The target is a bacterial transcriptional regulator of the ArsR family. Its binding site is a largely hydrophobic surface formed by helices and neighbouring loops.

Target sequence: MRDLLIIFKALGDPNRIRILKILEVREMCVCEITEVLKISQPGVSKHLKILETAGLLGFRKEGLWVNYFLNFDSHNPYAKDILTQLKGWLNQDPEIARLKEEAKVVNRENLRAGTQDRSCSCASNDNKSLGGACVNPS

The starting design is a 68-residue minibinder: SLATRIRRARAGVEDGSMSGDDSFRFLFRLADEIEKEDEESRREITRELKLFLKARSAAAKLEKKKKQ

This is the structural model for those sequences.
Amino acid sequence: MRDLLIIFKALGDPNRIRILKILEVREMCVCEITEVLKISQPGVSKHLKILETAGLLGFRKEGLWVNYFLNFDSHNPYAKDILTQLKGWLNQDPEIARLKEEAKVVNRENLRAGTQDRSCSCASNDNKSLGGACVNPS
Amino acid sequence: SLATRIRRARAGVEDGSMSGDDSFRFLFRLADEIEKEDEESRREITRELKLFLKARSAAAKLEKKKKQ
């Protein structure tokens, strides 16, 4: 029964839990998730892949952006149950509450329009070695 | 063993001594340890996790019902 264990392995990182909790607010792209969590974008992309592979996240294109969302219709039969119960858990955690408030105000348009940082920071040094981690549409 | 710890946690869910937040913290702490288990141990762990989640779901229903 690998479907259940893959979910629990995916939940074994605090940042992956944070990602799931902030996505309860709304779907978000990698740049928005990165801004809220304040960790490296390659790290966020790796977490998103692990969560998606476990069936906890889906993604879809919206214009030039790829948005990630909580996958309540997952092929993994345990994902819906875990995601549903997660809504009732960790709500007393002050860091989770703060992150969810930041998620409400973050906007990929502000990250692009409000500063000259158009690259999503993926081009800061050797973005070719981090290739798929940057979702900066040109 | 992980299976034994999961059984003890489930008993706490069933008797009301383990809250939903405590349950989630418990599960997250076990995640790294589950990665270390061989496939045979994982089958027992999976069985116990299913029972644990069933107990959590039942406890969550009771928590909602208390508002009535």
């Amino acid at each position: 029964m690998r479907d259940l264990l893959i979910i629990f392995k995916a939940l074994g990182d605090p940042n992956r839990i944070r990602i799931l909790k902030i996505l309860e607010v709304r779907e978000m792209c990698v740049c928005e998730i990165t801004e809220v969590l304040k960790i490296s974008q390659p790290g966020v992309s790796k977490h998103l892949k692990i969560l998606e592979t476990a069936g906890l996240l889906g993604f879809r294109k919206e214009g030039l952006w790829v948005n990630y969302f909580l996958n309540f219709d997952s092929h993994n039969p345990y994902a819906k149950d875990i995601l549903t119960q997660l809504k009732g858990w960790l709500n007393q955690d002050p860091e989770i509450a703060r992150l969810k408030e930041e998620a409400k105000v973050v906007n990929r348009e502000n990250l692009r329009a409000g500063t000259q940082d158009r690259s999503c920071s993926c081009a800061s040094n050797d973005n070719k070695s981090l290739g798929g981690a940057c979702v900066n549409p040109s | 063993s992980l299976a034994t710890r999961i059984r003890r946690a489930r008993a706490g869910v069933e008797d009301g001594s383990m809250s939903g937040d405590d349950s989630f913290r418990f599960l997250f702490r076990l995640a790294d340890e589950i990665e270390k288990e061989d496939e045979e141990s994982r089958r027992e762990i999976t069985r116990e996790l299913k029972l644990f989640l069933k107990a959590r779901s039942a406890a969550a229903k009771l928590e909602k019902k208390k508002k009535q």

Its helix 2 meets the target's Leu5, Phe8, Leu11, Ile17, Leu86, Trp89 and Leu90, while helix 3 lies along Met1, Leu4, Leu5, Phe8, Ile82 and Trp89. Every structure and effect on binding here is computed from a predicted interface, not measured. Each trial alters the working design, the best so far. Substituted residues are always the binder's, and the partners they touch are the target's.

The first trial puts histidine in place of Phe28, valine in place of Ile34 and histidine in place of Leu53. Phe28 rests on Leu11 and Ile17, Ile34 on Leu5, and Leu53 on Leu4, Phe8 and Ile82. Is this a predicted gain, a loss or neutral?

A predicted loss, with no dependable bound structure. Polar histidines probably suit these greasy surfaces poorly.

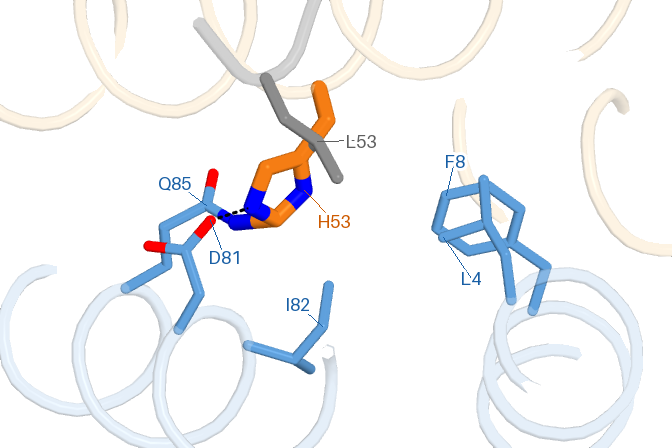
Histidine in place of Leu53 near Leu4, Phe8 and Ile82, with the old side chain gray, the new one orange and target residues blue. Dashes in these pictures mark polar contacts in a single prediction; only those that persist from model to model count as bonds in the text.

Take leucine in place of Ile34, glutamine in place of Glu35 and proline in place of Arg56. The originals lie against Leu5, graze Lys9 and rest on Trp89, respectively. How is this variant predicted to bind compared with the working design?

More weakly, and its placement is uncertain. Proline lacks a backbone amide hydrogen and may disrupt helix 3.

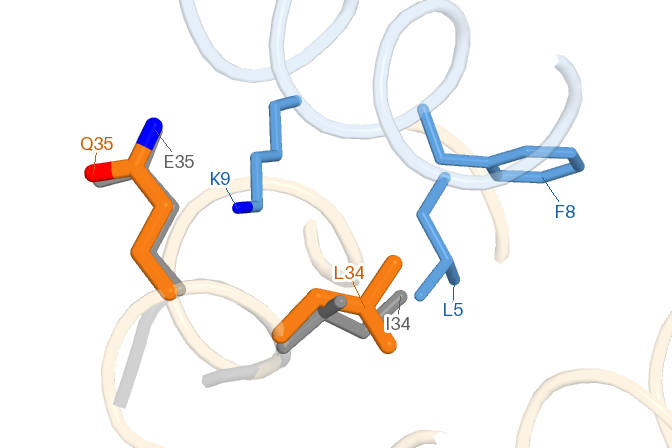
Leucine in place of Ile34 and glutamine in place of Glu35, overlaid on the earlier design's pose near Leu5, Phe8 and Lys9.

Assume asparagine in place of Asp21, glutamine in place of Glu35 and tyrosine in place of Ser57. Asp21 hydrogen-bonds to the Leu90 backbone, Glu35 grazes Lys9, and Ser57 skims Gln85. Is binding predicted to drop?

Yes, and no reliable pose emerges. Asparagine may accept the backbone hydrogen bond less well than charged aspartate, though the other substitutions could also be responsible.

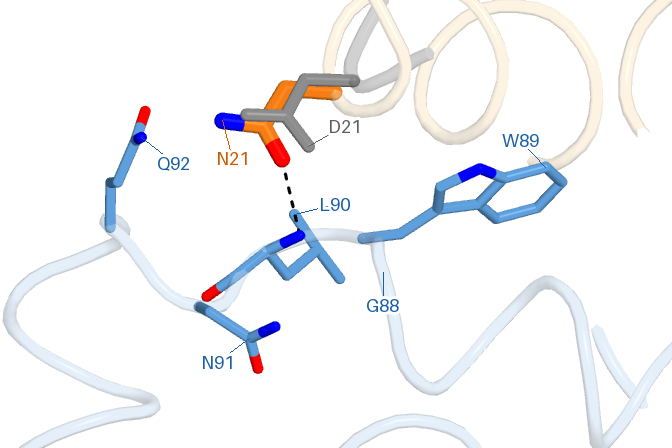
Asparagine in place of Asp21, beside Trp89 and Leu90.

Next come valine in place of Phe24, which sits against Leu86 and Trp89, and histidine in place of Glu35, at the edge of Lys9. Do they affect predicted binding?

They seem to weaken it, leaving the complex poorly defined. Valine probably cannot cover the surface that a phenyl ring does.

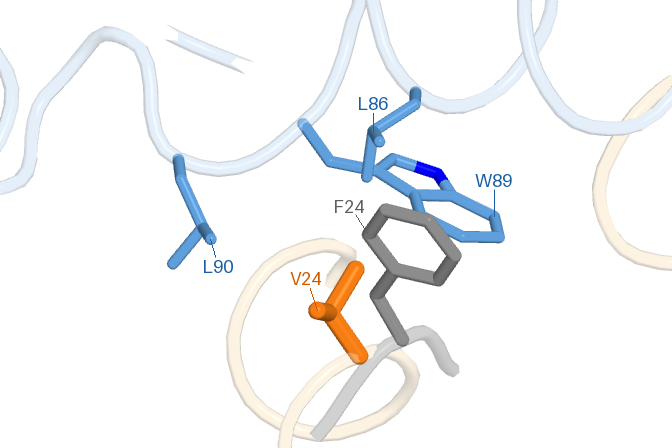
Valine in place of Phe24, near Leu86, Trp89 and Leu90.

Consider serine in place of Asp32, valine in place of Ile45 and threonine in place of Leu53. Only Leu53 has steady partners, namely Leu4, Phe8 and Ile82. Is predicted binding lower or higher?

Lower, with no trustworthy pose. Short, polar threonine plausibly leaves that hydrophobic patch underfilled.

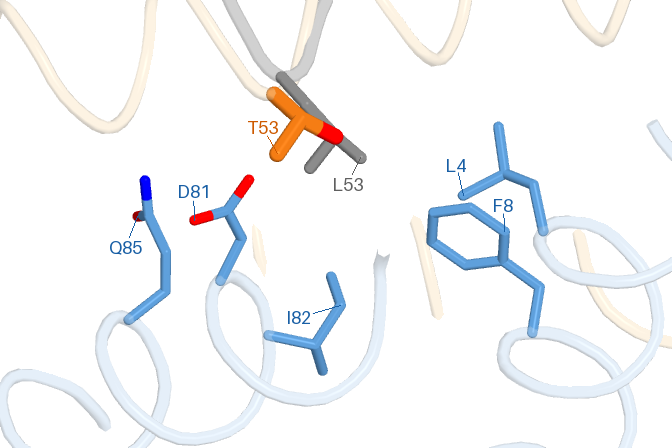
Threonine in place of Leu53, facing Leu4, Phe8 and Ile82.

Now try isoleucine in place of Leu27, arginine in place of Lys50 and alanine in place of Leu53. Leu27 meets Phe8, Lys50 brushes Met1, Leu4 and Tyr78, and Leu53 covers Leu4, Phe8 and Ile82. Does the prediction show a gain, a loss or no change?

A loss, and the binder's position is unresolved. Alanine removes most of the Leu53 side chain, a likely cost. The starting design remains the working design.

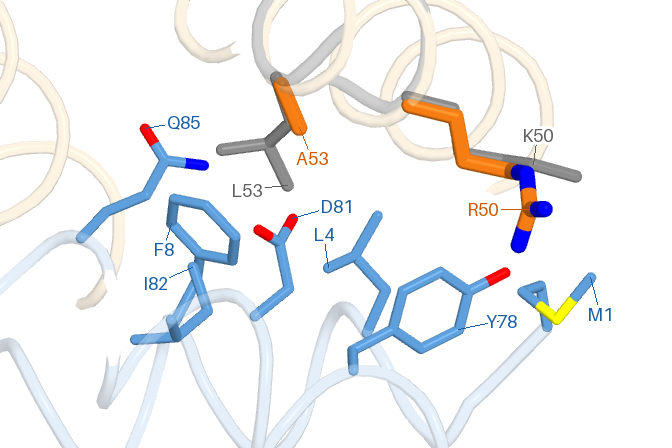
Alanine in place of Leu53 and arginine in place of Lys50, overlaid on the earlier design's pose near Leu4, Phe8, Tyr78 and Ile82.

Another trial puts methionine in place of Gly20, which grazes Trp89, and valine in place of Leu27, which leans on Phe8. How does predicted binding compare with the working design's?

It is far tighter, and this becomes the working design. Met20 still only grazes Trp89 and Val27 still meets Phe8, so their own contacts do not explain the gain. Methionine may steady helix 2 better than flexible glycine, or the smaller valine may let the helix settle closer. In this design Phe28 also reaches Phe8, Leu86 and Trp89, and Glu35 and Arg25 form salt bridges with Lys9 and Asp93.

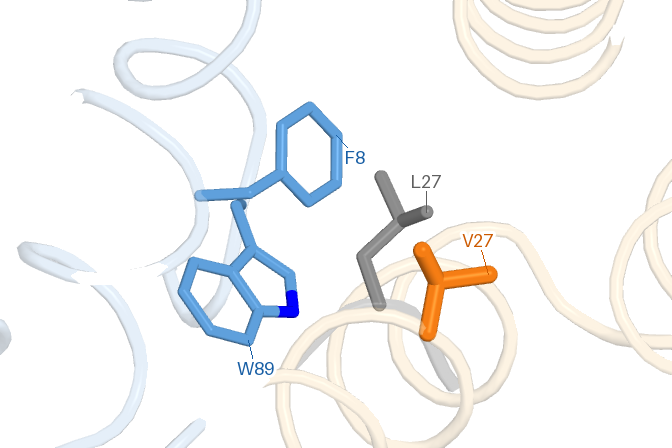
Valine in place of Leu27, with Phe8 and Trp89.

Suppose there is isoleucine in place of Phe24, which now touches Gln85, Leu86 and Trp89, and phenylalanine in place of Leu49, which touches Phe8. Is binding expected to drop?

Yes, sharply, and no convincing pose remains. Isoleucine may cover too little at position 24, while a ring at 49 may crowd Phe8.

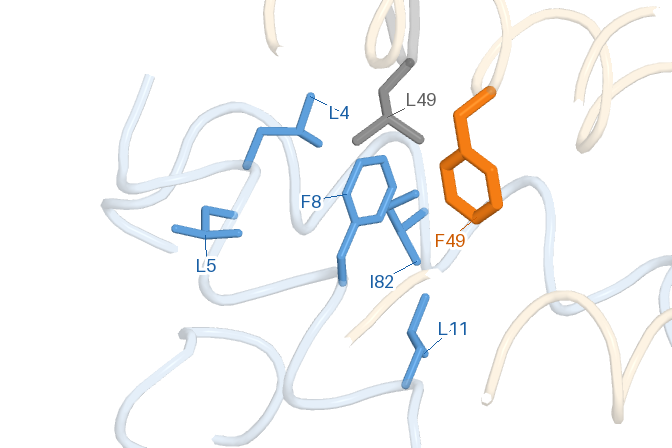
Phenylalanine in place of Leu49, near Leu4, Leu5 and Phe8.

Take isoleucine in place of Phe24, tyrosine in place of Glu35 and histidine in place of Arg56. Phe24 spans Gln85, Leu86 and Trp89, Glu35 forms a salt bridge with Lys9, and Arg56 hydrogen-bonds to Gln85. Does the computed binding change?

It appears to weaken greatly. Ile24 keeps only Trp89, Tyr35 touches Lys9 without pairing charges, and His56 just skims Gln85 and Trp89. The binder's Asp21 also loses its backbone hydrogen bond to Trp89, while its Lys50 picks up Leu4. Thinner packing and lost polar bonds probably add up.

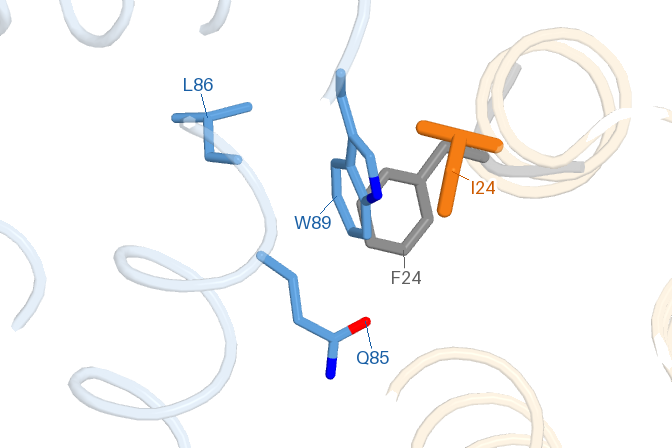
Isoleucine in place of Phe24, beside Gln85, Leu86 and Trp89.

Consider tyrosine in place of Asp21 and leucine in place of Phe28. Asp21 nestles against Trp89 and Leu90, hydrogen-bonding with both, while Phe28 contacts Phe8, Leu11, Leu86 and Trp89. Is predicted binding lower or higher afterwards?

Much lower, without a dependable pose. Bulky tyrosine is unlikely to reproduce aspartate's close bond to the target's loop, and leucine offers less surface than phenylalanine.

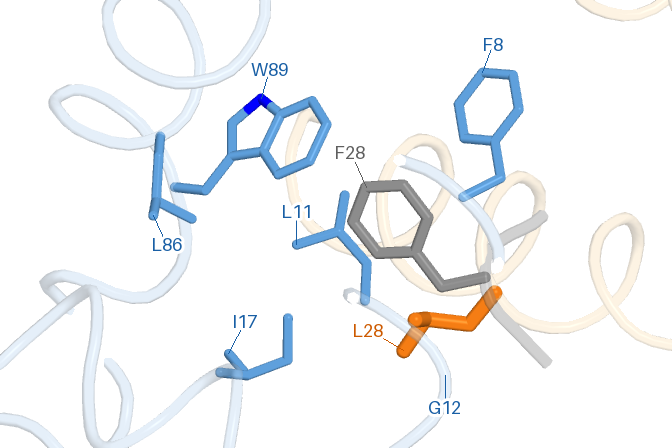
Leucine in place of Phe28, among Phe8, Leu11, Leu86 and Trp89.

Next are valine in place of Thr46, glutamate in place of Lys50 and glutamine in place of Ala60. Thr46 lies on Met1 and Leu4, Lys50 touches and hydrogen-bonds to Tyr78, and Ala60 has no steady partner. Is this a predicted gain, a loss or neutral?

A predicted gain, and all three substitutions enter the working design. Val46 sits against Met1 and Leu5, Glu50 keeps the Tyr78 contact and hydrogen bond, and Gln60 adds a hydrogen bond to the Gln85 backbone, although the binder's Ile34 eases off Leu5. A nonpolar valine among nonpolar neighbours and glutamine's longer reach could both help, but neither is tested alone.

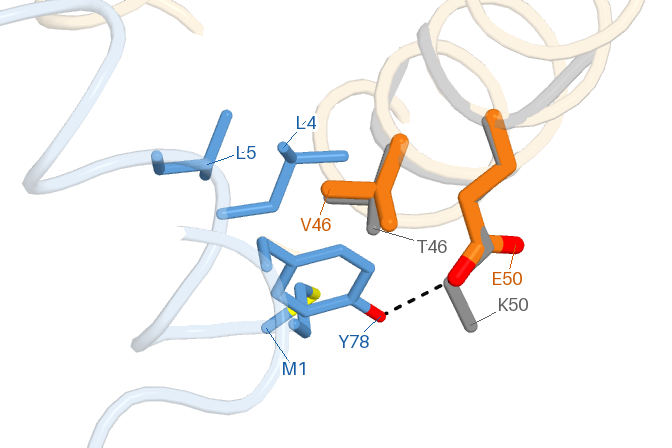
Valine in place of Thr46 and glutamate in place of Lys50, with Met1, Leu4, Leu5 and Tyr78.

Now try serine in place of Asp21, lysine in place of Arg25 and glutamate in place of Arg42. Asp21 holds Trp89 and Leu90, Arg25 pairs with Asp93, and Arg42 lies on Leu5. How is this variant modelled to bind relative to the working design?

Far more weakly. Ser21 hydrogen-bonds to Trp89 but lets go of Leu90, and Lys25 loses Asp93 and merely brushes Trp89. Glu42 keeps Leu5 and gains a salt bridge with Arg2, but the binder's Glu35 loses its bridge to Lys9 and its Phe28 leaves Leu86. The new charge pair apparently cannot offset these losses.

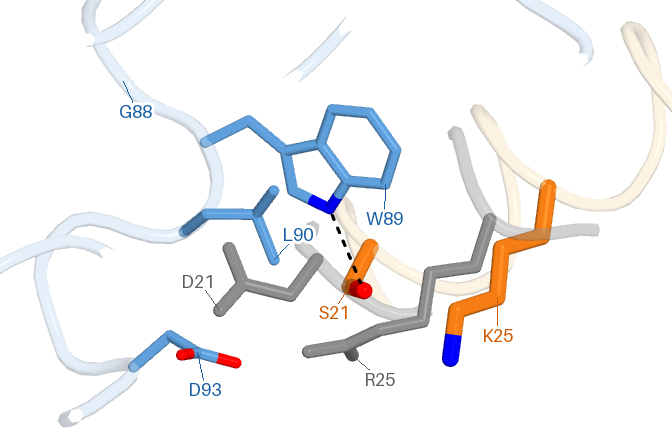
Serine in place of Asp21 and lysine in place of Arg25, near Trp89, Leu90 and Asp93.

Assume glycine in place of Met20, methionine in place of Phe28 and alanine in place of Ser57. Met20 grazes Trp89, Phe28 contacts Phe8, Leu11, Ile17, Leu86 and Trp89, and Ser57 skims Asp81 and Gln85. Is binding predicted to drop?

Yes, steeply. Gly20 and Ala57 keep the same faint contacts, but Met28 holds only Pro14 and Ile17. The binder's Asp21 comes away from Trp89, and its Phe24 trades Gln85 for Ile17 and Leu90. Helix 2 seems to shift without the ring at 28, although the glycine may contribute.

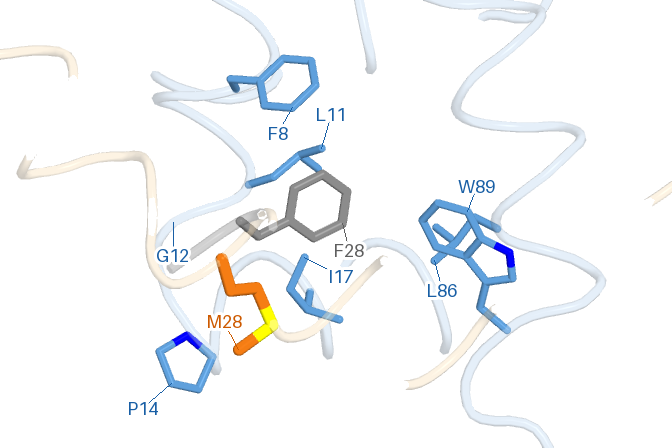
Methionine in place of Phe28, with Phe8, Leu11, Pro14, Ile17 and Trp89.

Another trial puts phenylalanine in place of Val27, which meets Phe8, and alanine in place of Leu53, which meets Phe8 and Ile82 and has a backbone hydrogen bond with Gln85. Does this affect predicted binding?

It seems to weaken it greatly, and the pose becomes uncertain. The ring may crowd Phe8 from one side while alanine leaves a gap on the other.

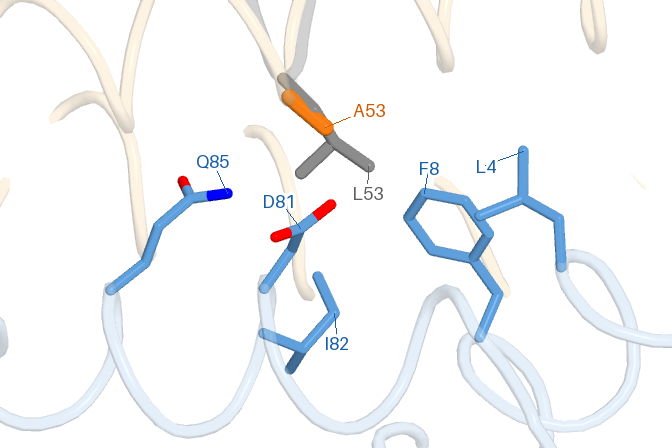
Alanine in place of Leu53, opposite Phe8, Ile82 and Gln85.

Take methionine in place of Phe28, which spans Phe8, Leu11, Ile17, Leu86 and Trp89, and valine in place of Ile34, which only brushes Leu5. Is predicted binding lower or higher?

Far lower. Met28 keeps just Ile17 and Trp89, while Val34 stays marginal. The binder's Arg25 loses Asp93, its Arg42 leaves Leu5, and its Asp21 no longer rests against Leu90. Met20 is present this time, which strengthens the inference that flexible methionine cannot stand in for the broad ring at 28.

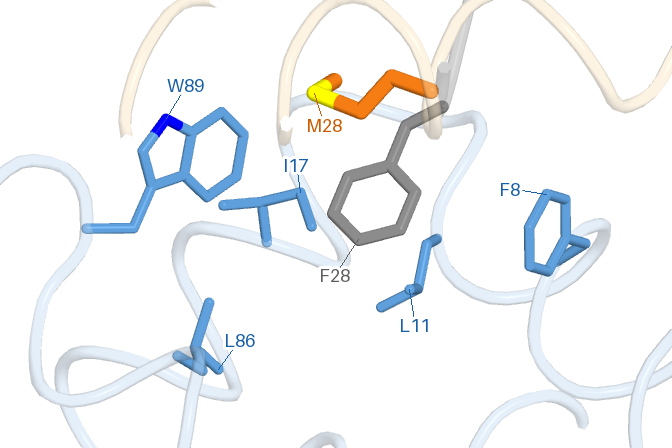
Methionine in place of Phe28, near Phe8, Leu11, Ile17, Leu86 and Trp89.

Consider threonine in place of Arg25, the partner of Asp93, and tyrosine in place of Phe28, which lies among Phe8, Leu11, Ile17, Leu86 and Trp89. Does the prediction show a gain, a loss or no change?

A large loss. Thr25 has no steady partner, and Tyr28 moves to Gly12, Asp13 and Pro14, despite which the binder gains some packing elsewhere, including Leu30 on Phe8. The hydroxyl may be unwelcome in the hydrophobic pocket, and the missing salt bridge probably costs something too.

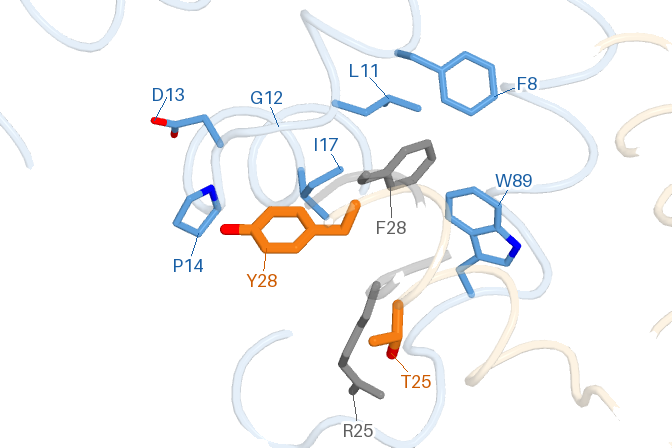
Tyrosine in place of Phe28 and threonine in place of Arg25, with Phe8, Gly12, Asp13, Pro14 and Trp89.

The best design overall carries Met20, Val27, Val46, Glu50 and Gln60. It has a confidently modelled interface and is predicted to bind far better than the start.

Final sequence: SLATRIRRARAGVEDGSMSMDDSFRFVFRLADEIEKEDEESRREIVRELELFLKARSAAQKLEKKKKQ

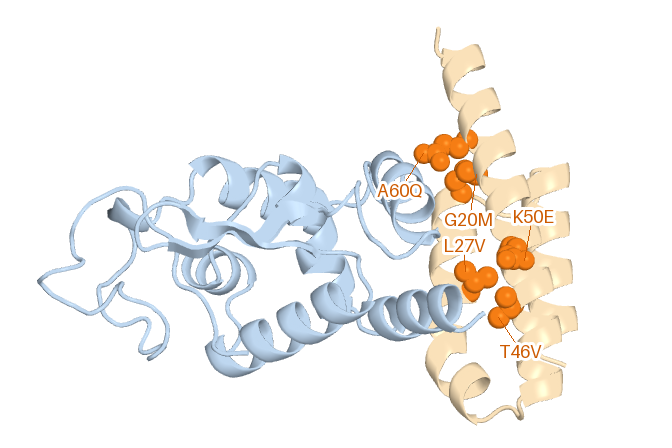
The whole final complex, with the target pale blue, the binder pale orange and side chains that differ from the start as orange spheres.

The predictions favor a hydrophobic centre, with phenylalanine at binder position 24 against Leu86 and Trp89, and at 28 among Phe8, Leu11, Ile17, Leu86 and Trp89. Around the target's Phe8 they favor a compact valine at 27 and leucines at 49 and 53, with valine at 46 over Met1 and Leu5. Met20 accompanies the largest gain despite little direct contact.

At the rim, they favor the binder's Asp21 bonding to the loop at Trp89 and Leu90, Arg25 paired with Asp93, Glu35 with Lys9, Glu50 with Tyr78, and Arg56 and Gln60 with Gln85. Because substitutions always come in groups, each preference is an inference. The predictions weigh against smaller or more polar side chains at 24, 28 and 53, aromatic rings at 27 and 49, proline within helix 3, and giving up the rim's hydrogen bonds and salt bridges.